# Shaping a minibinder against UBC9

UBC9 is the eukaryotic SUMO-conjugating enzyme, which attaches the small protein SUMO to other proteins.

Target sequence: MSDLCKQRLQEERKNWRKDHPYGFLCKPTKSTDGTLNLMRWEATLPGKTGTPWEGGEYKLQLEFPRSYPQDPPVVRFTPALFHPNVYPDGKICLSIIGYAWKPAITLKEILLGVQELLDTPNLASPANGPAYNLKKKSPAQYEKRIREIAKANAPKDQD

The site runs from a basic helix bearing Arg13, Arg17 and Lys18, through a loop containing His20, Tyr22, Gly23 and Phe24, to Leu25, Lys27 and Lys30. Glu57, Pro155 and Asp157 lie alongside.

The binder is a helical protein of 64 residues. Starting sequence: MSVKERIEAIVRKYFPDDKEFREVLRRTETYLKALRNDAREGEMTPEEAARDAEKLIKYLRKQR

The predicted pose of the binder on its target:
């Protein structure tokens, strides 16, 4: 089990380095001693062009169970985002990492699915009451809030 | 030539106008910085970093 999980994660790393969506970052974290931690990855994805999320860069953590790929990773925005399908602790509610998980689903597919979820929330399964309520009550104010989030998450002037 | 200089030369190649050059660098800083850091730490070669940078920059040029 642990060997299968490690082999699959090494395969995912190799494939990601060879080919990944433009502007996406995804790599294993390092432990305090400088060695790779294949069980916890960090990622950054851009908001999709043509959506209110555009211009923002959104950080994620992926935490893999020892049973991976039989079970999906837990994927969190860090920090949590104001979004109907993102729990207050940042955990993402998305079918392909939940009830529709299949072992063949790749990290590329997960991250593209998360990007799509940003502008196509599932209003049948709210995880964030305030975000859900605002989208239902006032779509215009919801979009304004999203554009403010995108601006706050835009690349910073580094010097 | 450093990895940073190689990457900036790539951006200038596809976006020679100074205003566009600076805007593209700003938009892509997180990604390009990650490439430079990975090359510095030996996670990829300078050539691999430049290639990945060029793929993104060419894509952005096509989106104009």
């Amino acid at each position: 089990m642990s060997d299968l999980c490690k082999q699959r994660l090494q395969e995912e790393r190799k494939n990601w380095r060879k080919d990944h969506p433009y502007g996406f970052l995804c790599k294993p974290t390092k432990s305090t001693d400088g060695t790779l931690n294949l069980m916890r990855w960090e990622a950054t994805l851009p908001g999709k062009t043509g959506t209110p999320w555009e211009g923002g860069e959104y950080k994620l953590q992926l935490e893999f169970p020892r049973s991976y790929p039989q079970d999906p990773p837990v994927v969190r925005f860090t920090p949590a985002l104001f979004h109907p399908n993102v729990y207050p602790d940042g955990k993402i509610c998305l079918s392909i990492i939940g009830y529709a998980w299949k072992p063949a689903i790749t990290l590329k597919e997960i991250l593209l699915g998360v990007q799509e979820l940003l502008d196509t929330p599932n209003l049948a399964s709210p995880a964030n009451g305030p975000a859900y309520n605002l989208k239902k009550k006032s779509p215009a104010q919801y979009e304004k809030r999203i554009r403010e989030i995108a601006k706050a998450n835009a690349p910073k002037d580094q010097d | 030539m450093s990895v940073k200089e190689r990457i900036e030369a790539i951006v200038r190649k596809y976006f020679p106008d100074d205003k566009e050059f600076r805007e593209v660098l700003r938009r892509t800083e997180t990604y390009l910085k990650a490439l430079r850091n990975d090359a510095r730490e030996g996670e990829m070669t300078p050539e691999e970093a430049a290639r990945d940078a060029e793929k993104l920059i060419k894509y952005l040029r096509k989106q104009r």

Its second helix lays Tyr31 and Ala34 over the target's Leu25, while its third gathers Lys55, Leu56 and Tyr59 around the target's Tyr22. Acidic binder residues at 38, 41 and 43 face the target's positive charges.

Every structure and outcome here is a prediction, with no affinity measurement behind it. All mutations are in the binder, and each design is built on and compared with the running best.

## The acidic stretch and the Tyr22 patch

What happens when D38E, E43D and D52Q are made together? Predicted binding is reduced. Asp38 had formed a salt bridge with the target's Lys27, and Glu43 with its Arg13 and Lys30, while Asp52 hardly reached the target. Changing the acids' lengths may misalign those pairs, but the variant has no reliable pose in which to check.

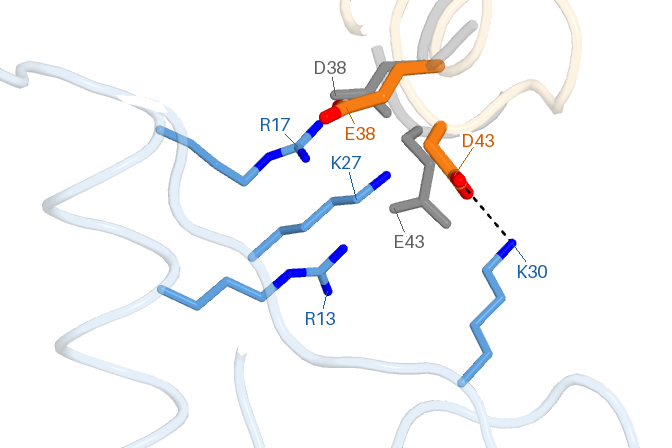
E43D and D38E near the target's Arg13, Arg17, Lys27 and Lys30, with old side chains gray, new ones orange and target residues blue. In every panel, a dashed line is a polar contact in that particular model; the description keeps to bonds found in a majority of the models.

How does the binder fare with R26M, K55F and L56W? The set is predicted to be damaging, and the binding mode becomes uncertain. Lys55 and Leu56 both rested against the target's Tyr22, and Arg26 only grazed its Pro155. Two large rings may crowd the tyrosine, though no mutation can be singled out.

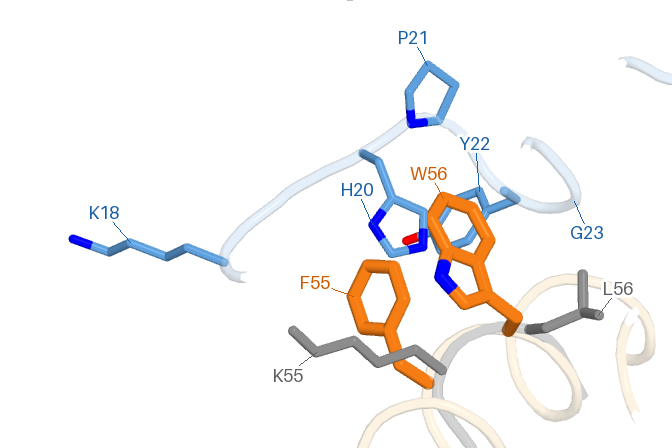
L56W and K55F, laid onto the earlier design's pose, near the target's His20, Tyr22 and Gly23.

Does a charge reversal on the first helix, E8R, matter? Predicted binding is unchanged, and Glu8 stays. Neither side chain holds a lasting contact with the target. The binder's Tyr31 slips off the target's Phe24, at no evident cost.

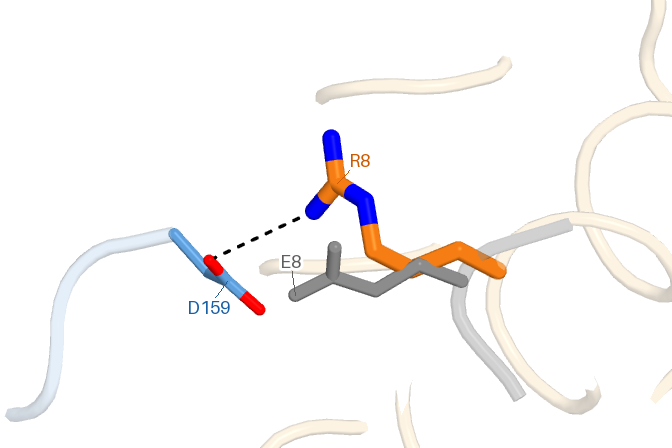
E8R with the target's Asp159.

What about L56E? It is computed to be unfavorable, leaving no dependable pose. Leucine offered a nonpolar surface to the target's Tyr22. Glutamate probably suits that spot poorly, because a carboxylate gives up water to lie there and gains no positive partner from the ring.

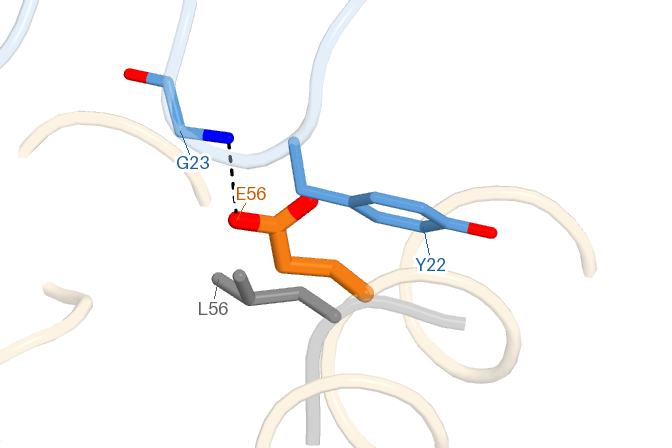
L56E beside the target's Tyr22 and Gly23.

## Around Leu25 and Arg17

What does A34L do? The design ranks worse and cannot be placed with confidence. Alanine's methyl group already lay against the target's Leu25, so a leucine likely holds the helix away from the surface.

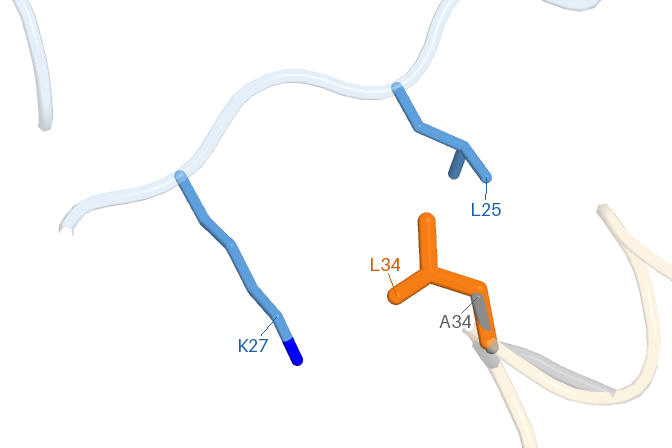
A34L, laid onto the earlier design's pose, with the target's Leu25 and Lys27.

And M44I, in the loop between the second and third helices? Predicted binding is improved, making this the running best. Both residues merely brush the target's Arg17, so contacts do not explain the gain. The stiffer, branched isoleucine might steady the loop.

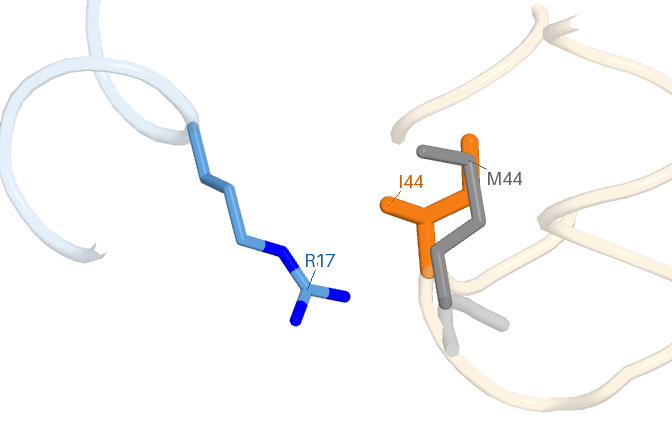
M44I next to the target's Arg17.

What follows from Y31L, D38S and L56A? Predicted binding is sharply reduced, with no trustworthy pose. Tyr31 had hydrogen-bonded to the target's His20 and covered its Gly23, Phe24 and Leu25. Leucine lacks that hydroxyl and ring, serine lacks the charge for the target's Lys27, and alanine offers its Tyr22 little surface. Any or all of these losses could be responsible.

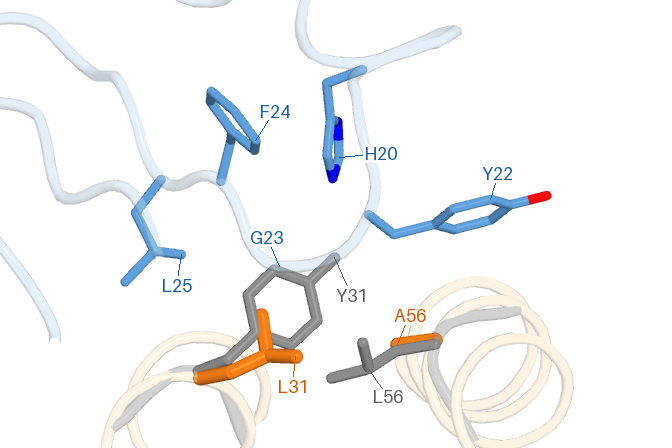
Y31L and L56A, laid onto the earlier design's pose, near the target's His20, Tyr22, Phe24 and Leu25.

## The loop and its flanking helices

How does E43D do alone? It is predicted to be tolerated, without displacing the running best. A backbone hydrogen bond to the target's Arg17 gives way to a salt bridge with its Lys30, and the binder's Lys55 leaves the target's Tyr22. With several basic residues nearby, the shorter acid seems simply to change partners.

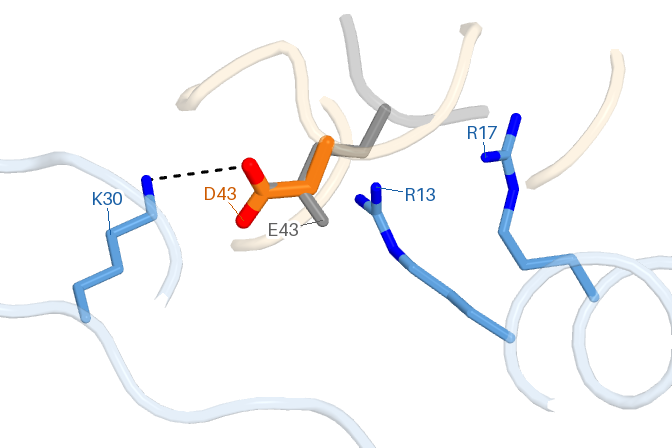
E43D among the target's Arg13, Arg17 and Lys30.

What comes of E41Q, R51E and K55R? The design ranks far worse and has no convincing pose. Glu41 had lightly touched the target's Lys30, Arg51 had skimmed its Arg17 and Lys18, and Lys55 had leaned on its Tyr22. An acid at 51 looks reasonable beside basic residues, yet charge matching alone does not account for this combined result.

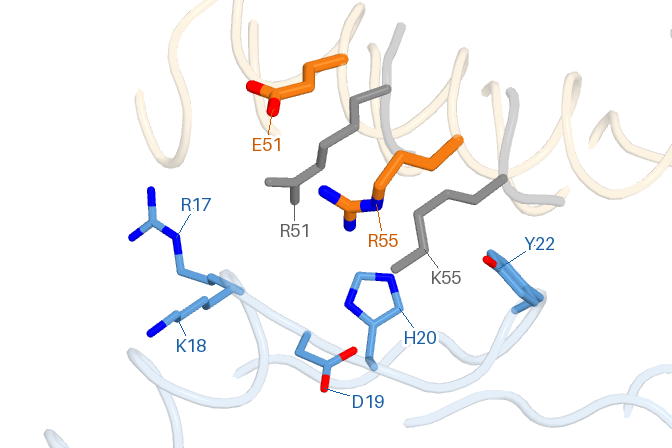
K55R and R51E near the target's Arg17, Lys18, Asp19 and Tyr22.

How about R26N, E43Q and Q63S? Together they are predicted to be very harmful, and the pose becomes unreliable. Arg26 had donated a hydrogen bond to the backbone of the target's Pro155 and lain against its Asp157. Glu43 had bonded through its backbone to the target's Arg17, while Gln63 had no regular partner. Lost reach at 26 and lost charge at 43 are both plausible causes.

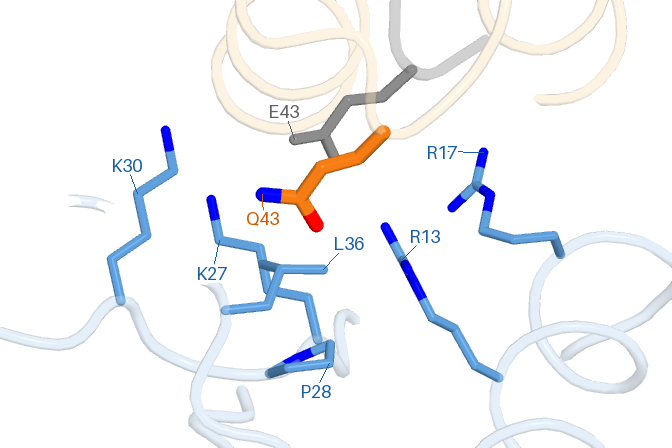
E43Q near the target's Arg13, Arg17, Lys27 and Lys30.

What do D52H and L56F bring to the third helix? The pair is predicted to be advantageous and joins the running best. Asp52 scarcely met the target's His20, whereas histidine rests against it and hydrogen-bonds to the backbone of Arg17. Phe56 keeps the contact with the target's Tyr22 and extends to Gly23, where the absence of a side chain leaves room for a flat ring.

Nearby, the binder's Glu48 gains a salt bridge with the target's Arg17, and Arg51 a hydrogen bond to the backbone of the target's Lys18. The helix appears better seated, though the credit cannot be divided.

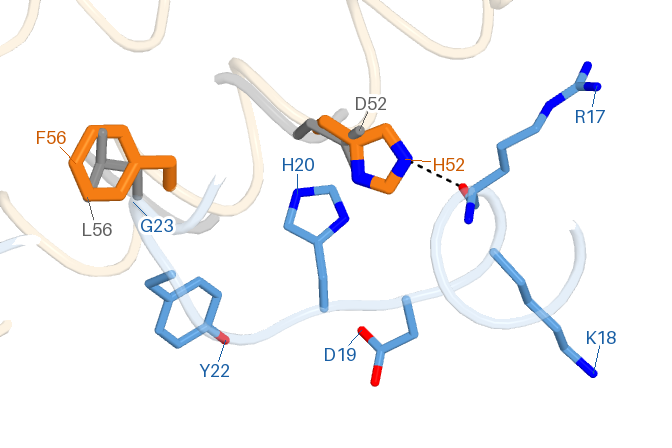
L56F and D52H along the target's Arg17, His20, Tyr22 and Gly23.

Where do E41N and E43D lead? Predicted binding is reduced. Glu41 had a salt bridge with the target's Lys30, which the shorter, neutral asparagine only grazes. Asp43 keeps the backbone bond to the target's Arg17 but trades Arg13 for Lys27 and Lys30. Since E43D alone was harmless earlier, the missing charge at 41 is the likelier cause.

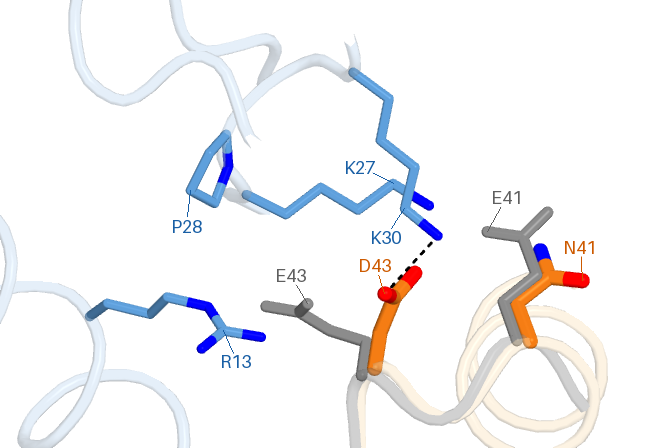
E43D and E41N near the target's Arg13, Lys27 and Lys30.

## Along the second helix

What is the effect of R36W? It is computed to be unfavorable. Neither residue has a steady contact with the target, but the binder's Thr30 loses its hydrogen bond and packing with the target's Glu57. The effect seems indirect, perhaps a shift of the helix.

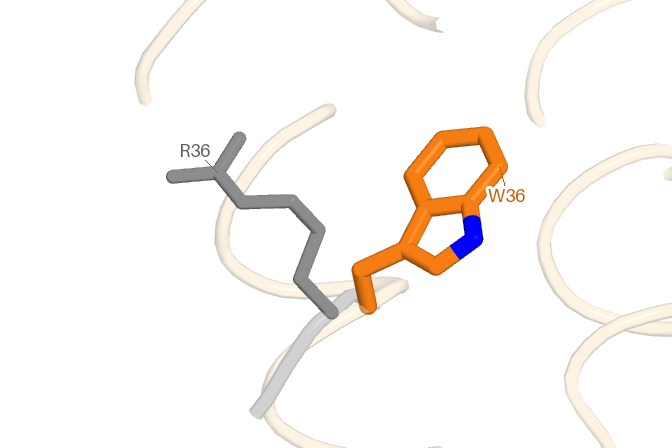
R36W, with no target residue close enough to be drawn.

How are Y31W and A34V received? This design ranks far worse, with no credible pose. Tyr31 had spanned the target's His20, Gly23, Phe24 and Leu25, with Ala34 also on Leu25. Both replacements add bulk to a probably snug patch, and tryptophan removes the hydroxyl available to His20.

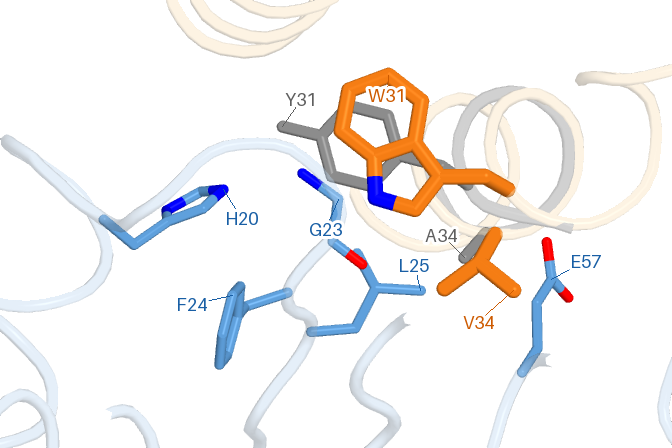
Y31W and A34V near the target's His20, Gly23, Phe24 and Leu25.

What about combining E29I, E43D and Y59H? Predicted binding is improved, and all three are carried forward. Position 29 stays off the target, and His59 lies against the target's Tyr22 as tyrosine did. Glu43 had paired with the target's Arg13 and bonded through its backbone to Arg17; Asp43 instead pairs with and rests on Lys27, its backbone bonding to Arg13.

The binder's Arg26 gains a salt bridge with the target's Asp157 and, with Thr30, settles on its Pro155. Meanwhile Thr30 leaves the target's Glu57, and Tyr31 leaves its Phe24. No single mutation can claim this rearrangement.

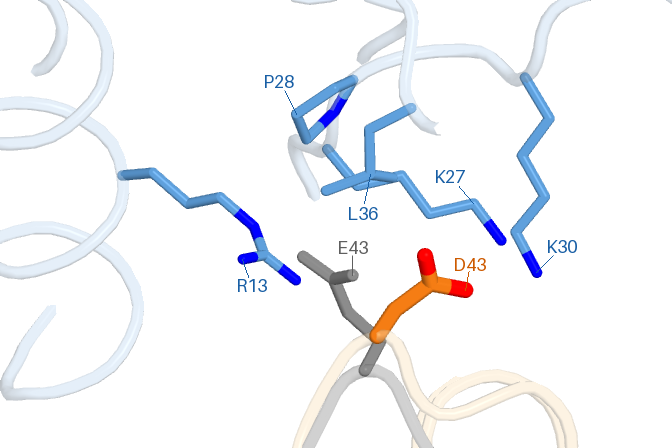
E43D near the target's Arg13, Lys27 and Lys30.

Does the charge reversal R27E make a difference? It is predicted to be severely damaging, and the pose is no longer dependable. Arg27 only skirted the target's Gly55, Glu57 and Pro155. Charges act at a distance, however, so a glutamate here may be repelled by Glu57.

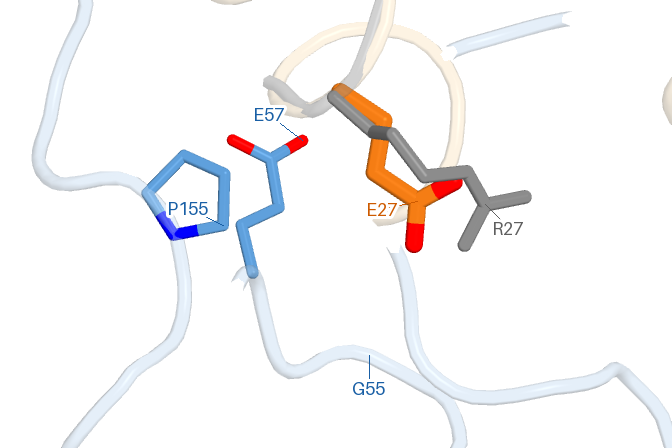
R27E, laid onto the earlier design's pose, near the target's Gly55, Glu57 and Pro155.

What happens when A34G accompanies R36W? The design ranks better and becomes the running best. Glycine hardly touches the target's Leu25, where alanine had rested, and Trp36 stays clear of the target. The binder's Tyr31 now packs against the target's His20 and Phe24, and Thr30 returns to Glu57. Packing on the target's Pro155 is lost, as is that of Asp43 on its Lys27.

Removing the methyl group may let the helix settle closer. R36W alone was unfavorable, which points toward glycine, but that was on a different background and A34G is never tested alone.

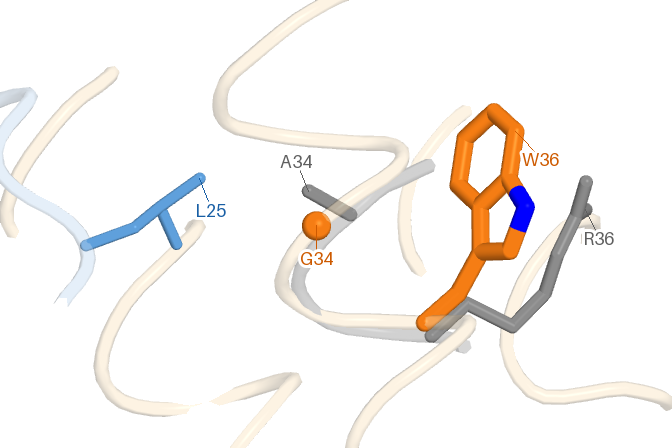
A34G and R36W, with the target's Leu25.

## Charges at the rim

What does E8R do on this background? It is predicted to be harmless and is not kept. Arginine forms a salt bridge with the target's terminal Asp159, where glutamate had no partner. An exposed pair at a probably mobile chain end may be worth little.

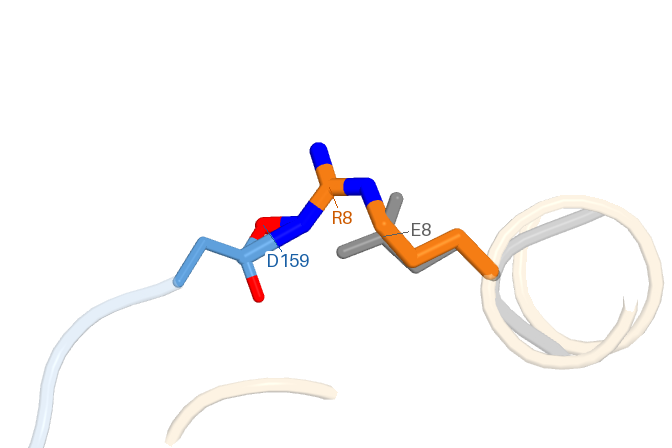
E8R and the target's Asp159.

And R27E in this setting? Predicted binding is reduced. Arginine's faint contacts with the target's Glu57 and Pro155 disappear. The binder's Tyr31 loses its packing on the target's His20, Phe56 leaves Gly23, and Asp43 shifts its salt bridge from Lys27 to Arg13, also gaining packing on Lys27 and a backbone bond to Arg17. Repulsion from the target's Glu57 would again fit.

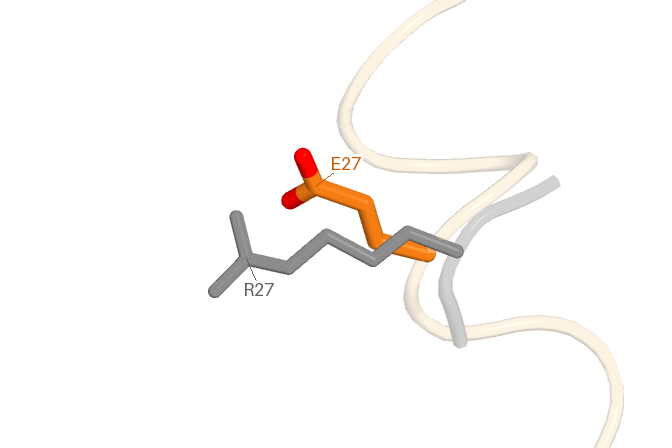
R27E, with no target residue near enough to be drawn.

## What UBC9 wants from a binder

The best design carries E29I, A34G, R36W, E43D, M44I, D52H, L56F and Y59H. It ranks far better than the start, and its predicted interface is confident.

Final sequence: MSVKERIEAIVRKYFPDDKEFREVLRRTITYLKGLWNDAREGDITPEEAARHAEKFIKHLRKQR

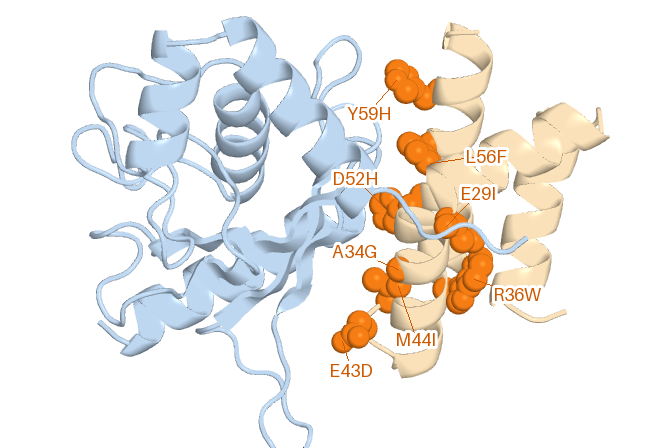
The whole final complex, with the target pale blue, the binder pale orange and side chains that differ from the start as orange spheres.

The predictions favor a close-fitting aromatic center. Binder position 31 suits tyrosine, which hydrogen-bonds to the target's His20 and covers Gly23, Phe24 and Leu25, with alanine or glycine beside it at 34. Phenylalanine at 56 and histidine or tyrosine at 59 meet the target's Tyr22, while histidine at 52 reaches its His20 and the backbone of Arg17.

Around that center, they favor acids at binder positions 38, 41, 43 and 48, facing the target's Arg13, Arg17, Lys27 and Lys30, with isoleucine at 44. Arginines at 26 and 27 suit the target's acidic side, near Asp157 and Glu57. Much of this evidence comes from combined mutations, so individual preferences remain tentative.

The clearest things the predictions advise against are bulk at 34 and negative charge at 27 or 56. Removing the acid at 41 or replacing Tyr31 also looks risky, and a salt bridge to the target's tail offers no computed gain.